Side-chain substitutions in a minibinder against a DUF465 domain-containing protein

A tyrosine flanked by basic side chains marks the helical binding site on this target, a bacterial DUF465 domain-containing protein. All structures and binding effects described here are inferred by computation, not observed.

Target sequence: MENYSAEHNELVNQLRALYKKHRELDNFIVQRYNEYAPNEEIVRLKTKKLWYKDEIHRLETNLRTLA

Starting binder, 81 residues: MAKKKSLSSSDLIQIIDMITALWRFVDDLQDGGDGYDDEKAAKAKAKAVAQVKAALQEFRDNASDSNKKLIDNLIEIVEEI

Modelled complex:
Amino acid sequence: MENYSAEHNELVNQLRALYKKHRELDNFIVQRYNEYAPNEEIVRLKTKKLWYKDEIHRLETNLRTLA
Amino acid sequence: MAKKKSLSSSDLIQIIDMITALWRFVDDLQDGGDGYDDEKAAKAKAKAVAQVKAALQEFRDNASDSNKKLIDNLIEIVEEI
């Protein structure tokens, strides 16, 4: 019986996408900081980065529960 | 060759814990400002990635074909961290 296939792979794929988006946003924040972007923009971007970190935590927890 | 076996729940949780710890470690290096651009930080990341990949490969070598697919997906995540 294959308990570790479709549902696990879906959660893993979602986690992979969020790790990628978080990394991309982190790189974009560095770029915008180096371009002297307004502080308000940097704060908004860092807030979005925190949202991704929270979502990553939720998916990691879901994957552990599904294990 | 070793007998193929199903991953136990504890095996999978161990794998998830390793990946989670790795991601948090790398994220902390990046959140430290210039830390991830430092040669020392890059070496620490590469070493941690290699250790987690080696552990995942060992699970993969003994896994069923369907569990191999799950572990391969997890190895790809580690390679992309």
């Amino acid at each position: 019986m294959e308990n570790y296939s479709a549902e696990h792979n879906e959660l893993v794929n979602q986690l992979r996408a969020l790790y990628k988006k978080h990394r991309e946003l982190d790189n974009f924040i560095v770029q915008r900081y180096n371009e002297y972007a307004p502080n308000e923009e940097i704060v908004r971007l860092k807030t979005k980065k925190l949202w991704y970190k929270d979502e990553i935590h939720r998916l990691e927890t879901n994957l552990r529960t599904l294990a | 060759m070793a007998k193929k076996k199903s991953l136990s729940s504890s095996d999978l949780i161990q794998i998830i814990d390793m990946i989670t710890a790795l991601w948090r470690f790398v994220d902390d290096l990046q959140d430290g400002g210039d830390g991830y651009d430092d040669e020392k930080a890059a070496k620490a990341k590469a070493k941690a990635v290699a250790q987690v990949k080696a552990a995942l490969q060992e699970f993969r070598d003994n896994a069923s074909d369907s569990n191999k697919k799950l572990i391969d997906n997890l190895i790809e995540i580690v390679e992309e961290i």

That tyrosine, Y19, meets binder helices 1 and 3. Helix 1 also faces target E60, L63 and R64, while helix 3 runs past target Y4, V12 and R16. Each variant alters the parent sequence, meaning the best binder so far, and is compared with it.

I13->F/W23->Y/D27->Y/I77->Q is predicted to weaken the interaction greatly. In the parent, W23 and I77 both rest against target Y19, and D27 pairs with target K53. The variant cannot be placed reliably, so disruption of that packing and charge pairing is only a plausible explanation.

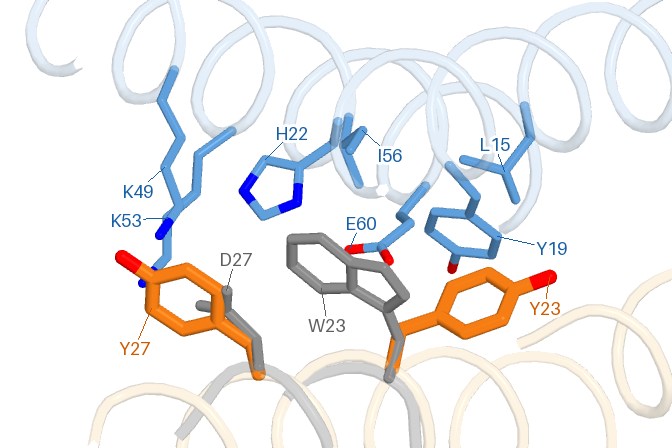
D27->Y and W23->Y overlaid on the parent pose near target Y19, H22 and K53, with old side chains gray, new ones orange and target residues blue. In every panel, a dashed line is a polar contact in that particular model; the text follows the consensus of the predictions, so the two can differ.

After R24->L/D27->Y/L70->M/E76->V, the binder is expected to bind far more loosely. Positions 24, 27 and 76 give up salt bridges to target E60, K53 and R16, respectively. The new Y27 lies against target H22, K49 and K53, but this packing apparently cannot offset the other changes.

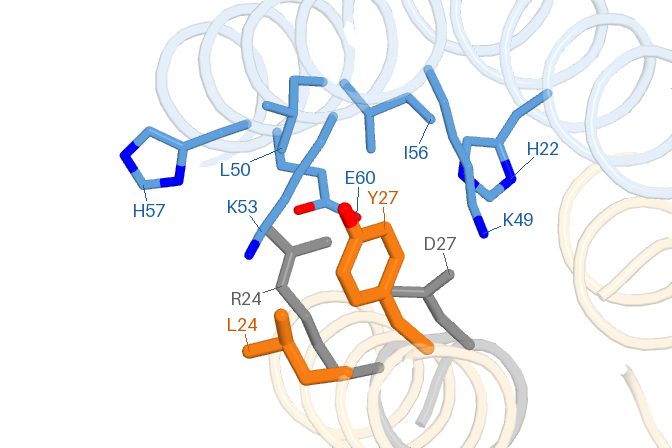
D27->Y and R24->L with target H22, K49, K53 and E60.

The predicted binding outcome for S66->K/I71->V/I77->T is a large gain, and this variant becomes the parent sequence. The smaller T77, still beta-branched, keeps target R16 and Y19 and exchanges V12 for L15. Binder E80 moves its salt bridge from target R16 to R23. Because K66 only grazes target N3 and V71 has no lasting target contact, T77 is the likeliest contributor, though its effect is not isolated.

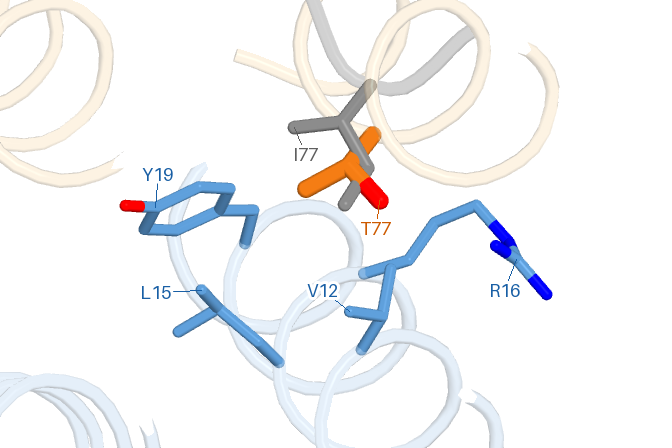
I77->T with target V12, L15, R16 and Y19.

L7->E/N73->E/E80->I greatly weakens the modelled interaction. Position 7 leaves the ring of target Y4, and I80 cannot keep the polar bonds to target R23. E73 forms a salt bridge with target R16 but drops the hydrogen bond to N9, and binder T77 loses target L15. The new charge pair seems too little compensation.

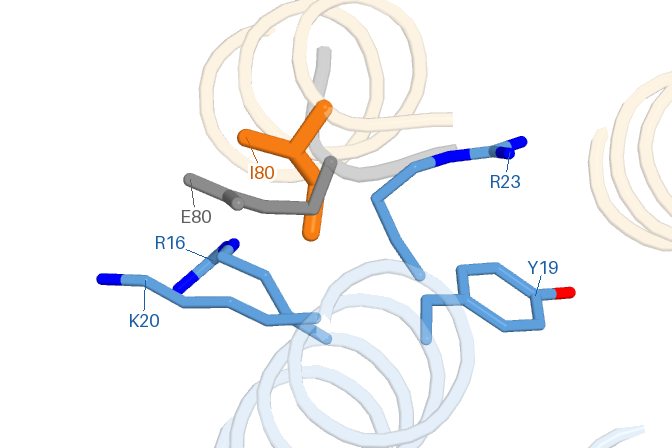
E80->I with target R16, Y19, K20 and R23.

With I16->F/D17->E/Q30->K, much looser binding is expected. F16 reaches additional target residues, H8 and A67, and K30 pairs with target D26. However, the longer E17 loses the salt bridge to target R64, and binder L12, L70 and T77 part from target Y4, H8 and L15. The bulky ring may be unsettling the surrounding packing.

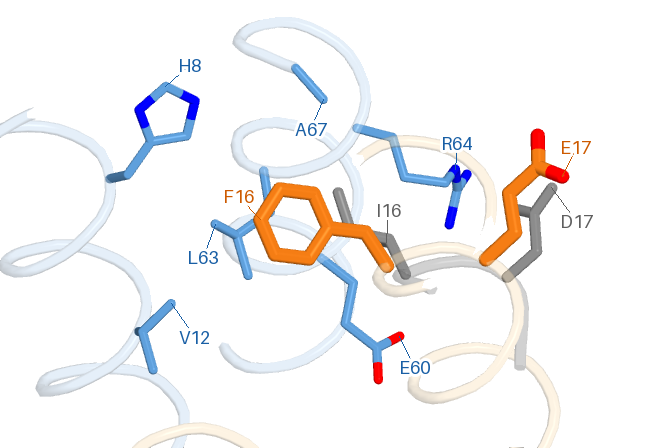
I16->F and D17->E with target H8, L63, R64 and A67.

Relative to the parent sequence, K66->V/L74->I/E76->S/E80->D gives a predicted loss of binding. I74 still covers target V12, but the shorter D80 pairs with target R16 instead of R23. Binder I19 and T77 lose packing on target Y19 and L15, respectively, suggesting that a new salt bridge can come with a poorer fit nearby.

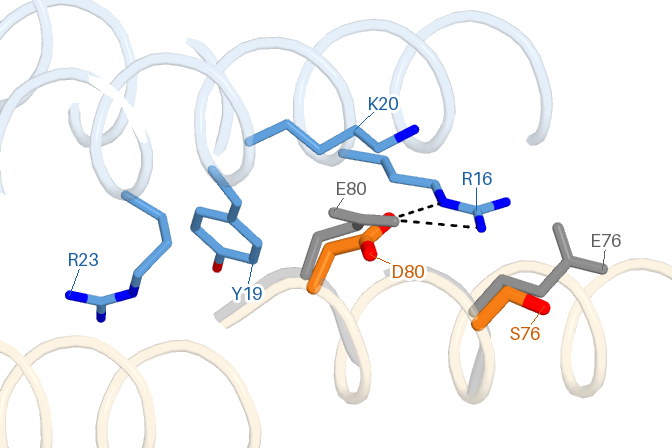
E80->D and E76->S with target R16, K20 and R23.

I13->Q/N67->F/T77->Y/I81->E is computed to weaken the interaction sharply. Q13 gains a hydrogen bond to the backbone of target R64, and E81 trades packing on target Y19 for a salt bridge to R23. Y77 misses target L15, while binder E80 stops packing against target R16 and K20, perhaps because tyrosine is too large at position 77.

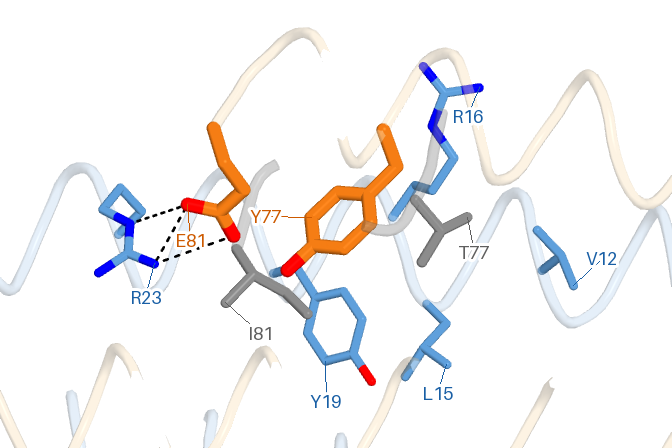
T77->Y and I81->E with target L15, R16, Y19 and R23.

After D17->T/I19->A/E76->L, the binder is predicted to hold much more loosely. Neutral T17 cannot form the salt bridge to target R64, which also loses its contact with binder I16. A19 scarcely reaches target Y19. Position 76 only brushes target R16 before and after, so the helix 1 substitutions are the more likely causes.

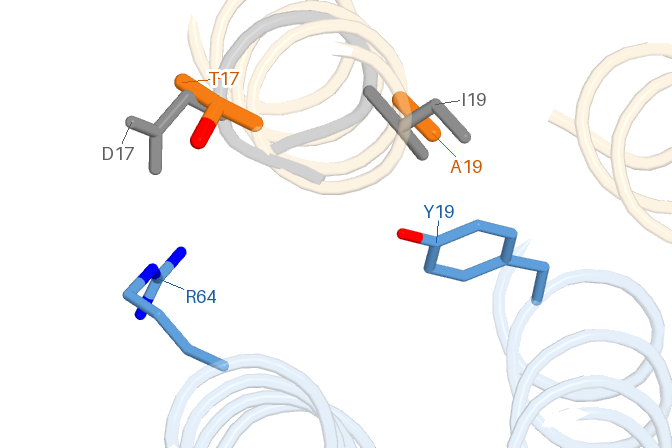
D17->T and I19->A with target Y19 and R64.

The computed binding outcome for S6->G/L12->M/R24->K/K66->Q is a wash, and the parent sequence is retained. Like leucine, M12 sits against target Y4 and A67, consistent with a site that accepts either nonpolar chain. The other three positions have little or no target contact in this parent, and Q66 settles against target N3 without evident benefit.

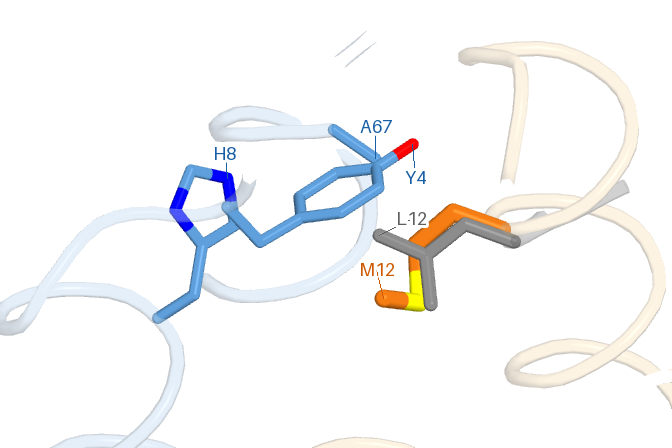
L12->M with target Y4, H8 and A67.

S9->D/L12->D/L74->V/E76->G severely weakens the predicted interaction. D9 loses the hydrogen bonds to target Y4 and A67, and D12 abandons packing on the same pair, a patch probably ill suited to carboxylates. V74 still meets target V12, while glycine at position 76 may destabilize helix 3.

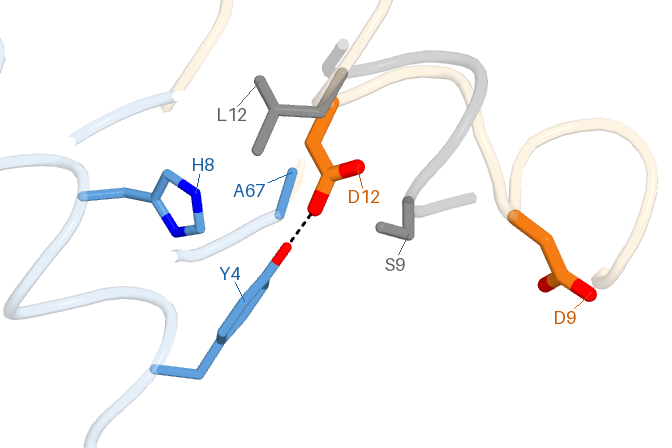
L12->D and S9->D with target Y4, H8 and A67.

Following S8->Y/I16->F/W23->L/N67->M, binding is expected to be far looser. The binder shifts, bringing F16 against target V12, L15 and Y19 and away from R64. L23 lacks the tryptophan's reach to target K53 and I56, and binder D17 ends up near the similarly charged target E60. The ring's new contacts appear to come at the expense of the original alignment.

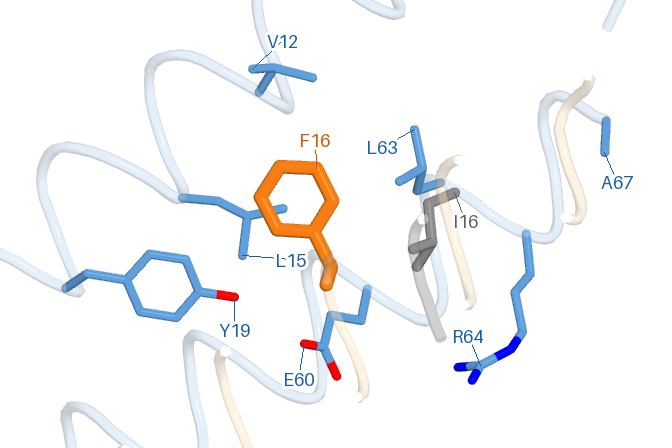
I16->F with target V12, L15, Y19, E60, L63 and R64.

For S6->Y/S9->R/E76->W/T77->G, the modelled result is a large loss of binding. Y6 and W76 add packing on target E2 and R16, but R9 forfeits the backbone hydrogen bond to target Y4. G77 has no side chain to set against target L15, R16 and Y19, and contacts at the edge probably cannot replace this central one.

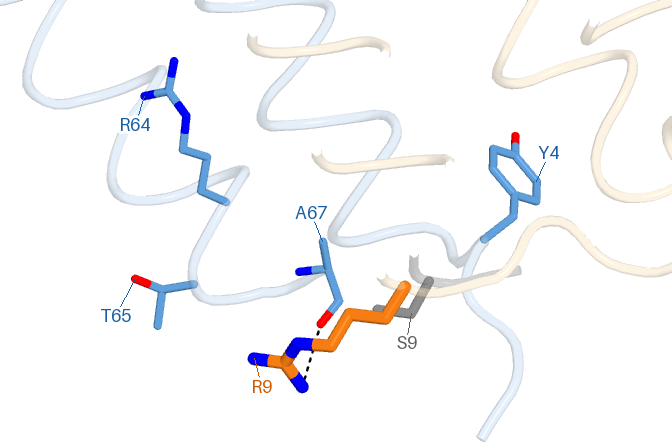
S9->R with target Y4, R64 and A67.

I16->Y/W23->E/L74->S is predicted to weaken the interaction greatly, and no dependable bound arrangement emerges. In the parent, I16 lies against target L63 and R64, W23 spans target Y19, H22, K53 and I56, and L74 covers target V12. Making all three more polar plausibly strips hydrophobic support from both helices.

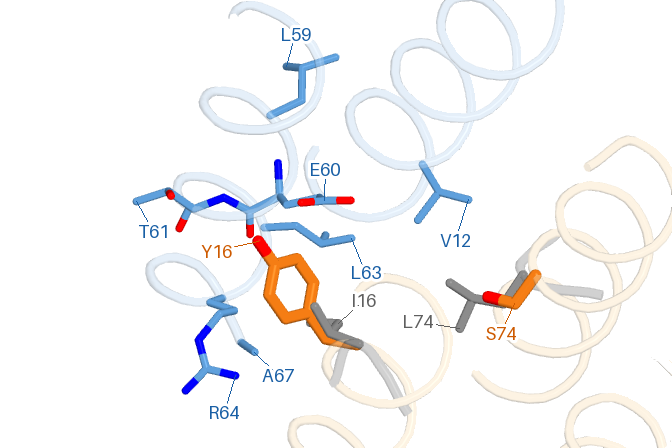
I16->Y and L74->S overlaid on the parent pose near target V12, L63 and R64.

After S9->Y/I13->H/W23->L/E80->D, the binder is expected to bind much less tightly. Y9 and H13 add packing, but position 9 loses its hydrogen bonds to target Y4 and A67, and binder I16 leaves target R64. L23 falls short of target K53 and I56, and D80 makes no sustained contact. Any of these losses could contribute.

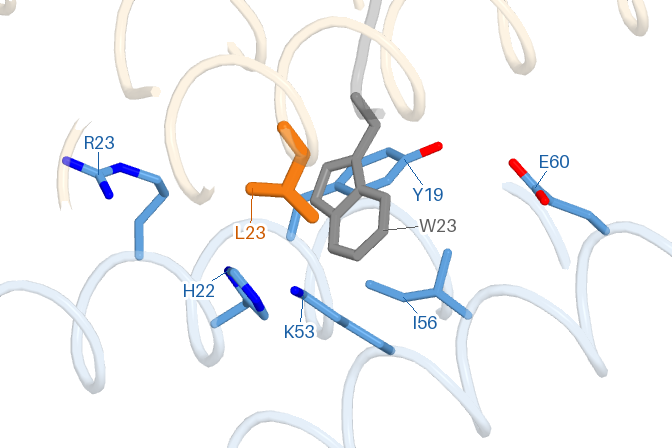
W23->L with target Y19, H22, R23, K53 and I56.

Against the parent sequence, T20->I/W23->K/Q30->M/E80->A yields a predicted gain in binding and is carried forward. I20 keeps the contact with target E60 using a more hydrophobic side chain. K23 lies along target Y19 and hydrogen-bonds to H22. Its charge is near target R23, but binder D27 switches from target K53 to that arginine, possibly easing the repulsion. A80 retains packing on target K20 while giving up the salt bridge. No single substitution can be credited.

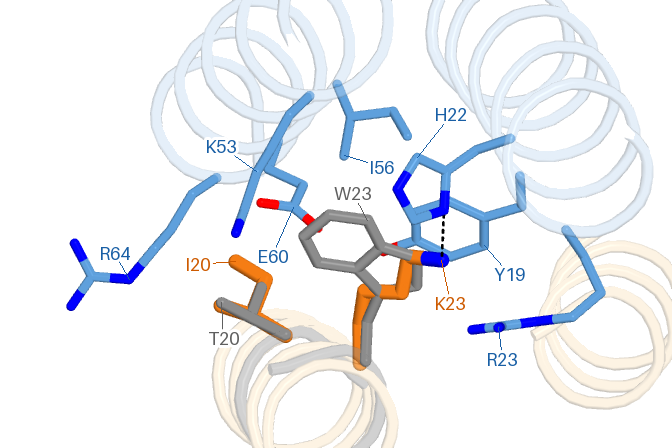
W23->K and T20->I with target Y19, H22, R23 and E60.

K23->E/L70->F/E76->V weakens the computed interaction. E23 hydrogen-bonds to target H57 instead of H22 and approaches target E60, where like charges may repel. F70 gains target V12 but leaves Y4. Binder S9, I19 and D27 also lose their links to target Y4, Y19 and R23, respectively.

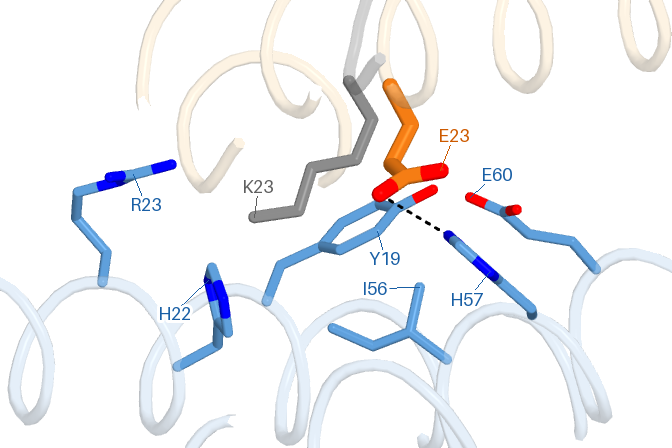
K23->E with target Y19, H22, H57 and E60.

The best design overall carries T20->I/W23->K/Q30->M/S66->K/I71->V/I77->T/E80->A. It is predicted to bind far better than the starting binder, and its interface is modelled with confidence.

Its sequence: MAKKKSLSSSDLIQIIDMIIALKRFVDDLMDGGDGYDDEKAAKAKAKAVAQVKAALQEFRDNASDKNKKLVDNLIETVEAI

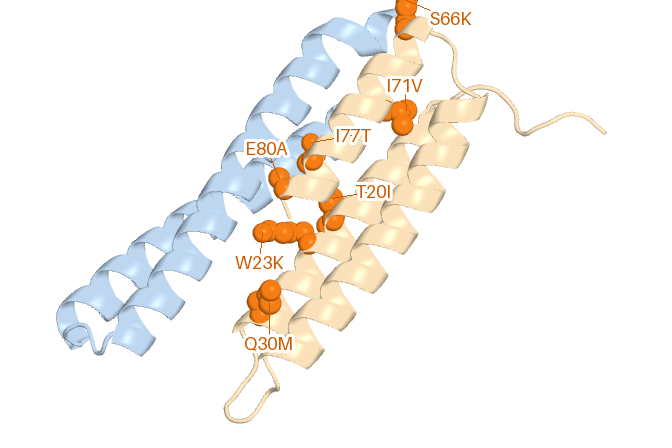
The whole final complex, with the target pale blue, the binder pale orange and side chains that differ from the start shown as orange spheres.

The predictions favor a binder with mostly aliphatic packing bordered by well-placed polar groups, although every preference is inferred from combined substitutions. On helix 1, they favor S9 hydrogen-bonding to target Y4, leucine or methionine at 12 against target Y4 and A67, and isoleucines at 16, 19 and 20 against target L63, Y19 and E60. Aspartates at 17 and 27 suit target R64 and R23. Position 23 need not be aromatic, since lysine can both pack on target Y19 and bond to H22. On helix 3, the favored set is L70 against target Y4, N73 bonded to target N9, L74 over target V12 and a compact T77 among target L15, R16 and Y19. Alanine suffices at 80, with I81 just beyond it resting on target Y19.

The predictions disfavor variants with aromatic rings at binder position 16, acids at 9, 12 or 23, or tyrosine or glycine at 77. They also argue against adding contacts or charge pairs at the cost of existing packing on target Y4, L15, Y19 and R64.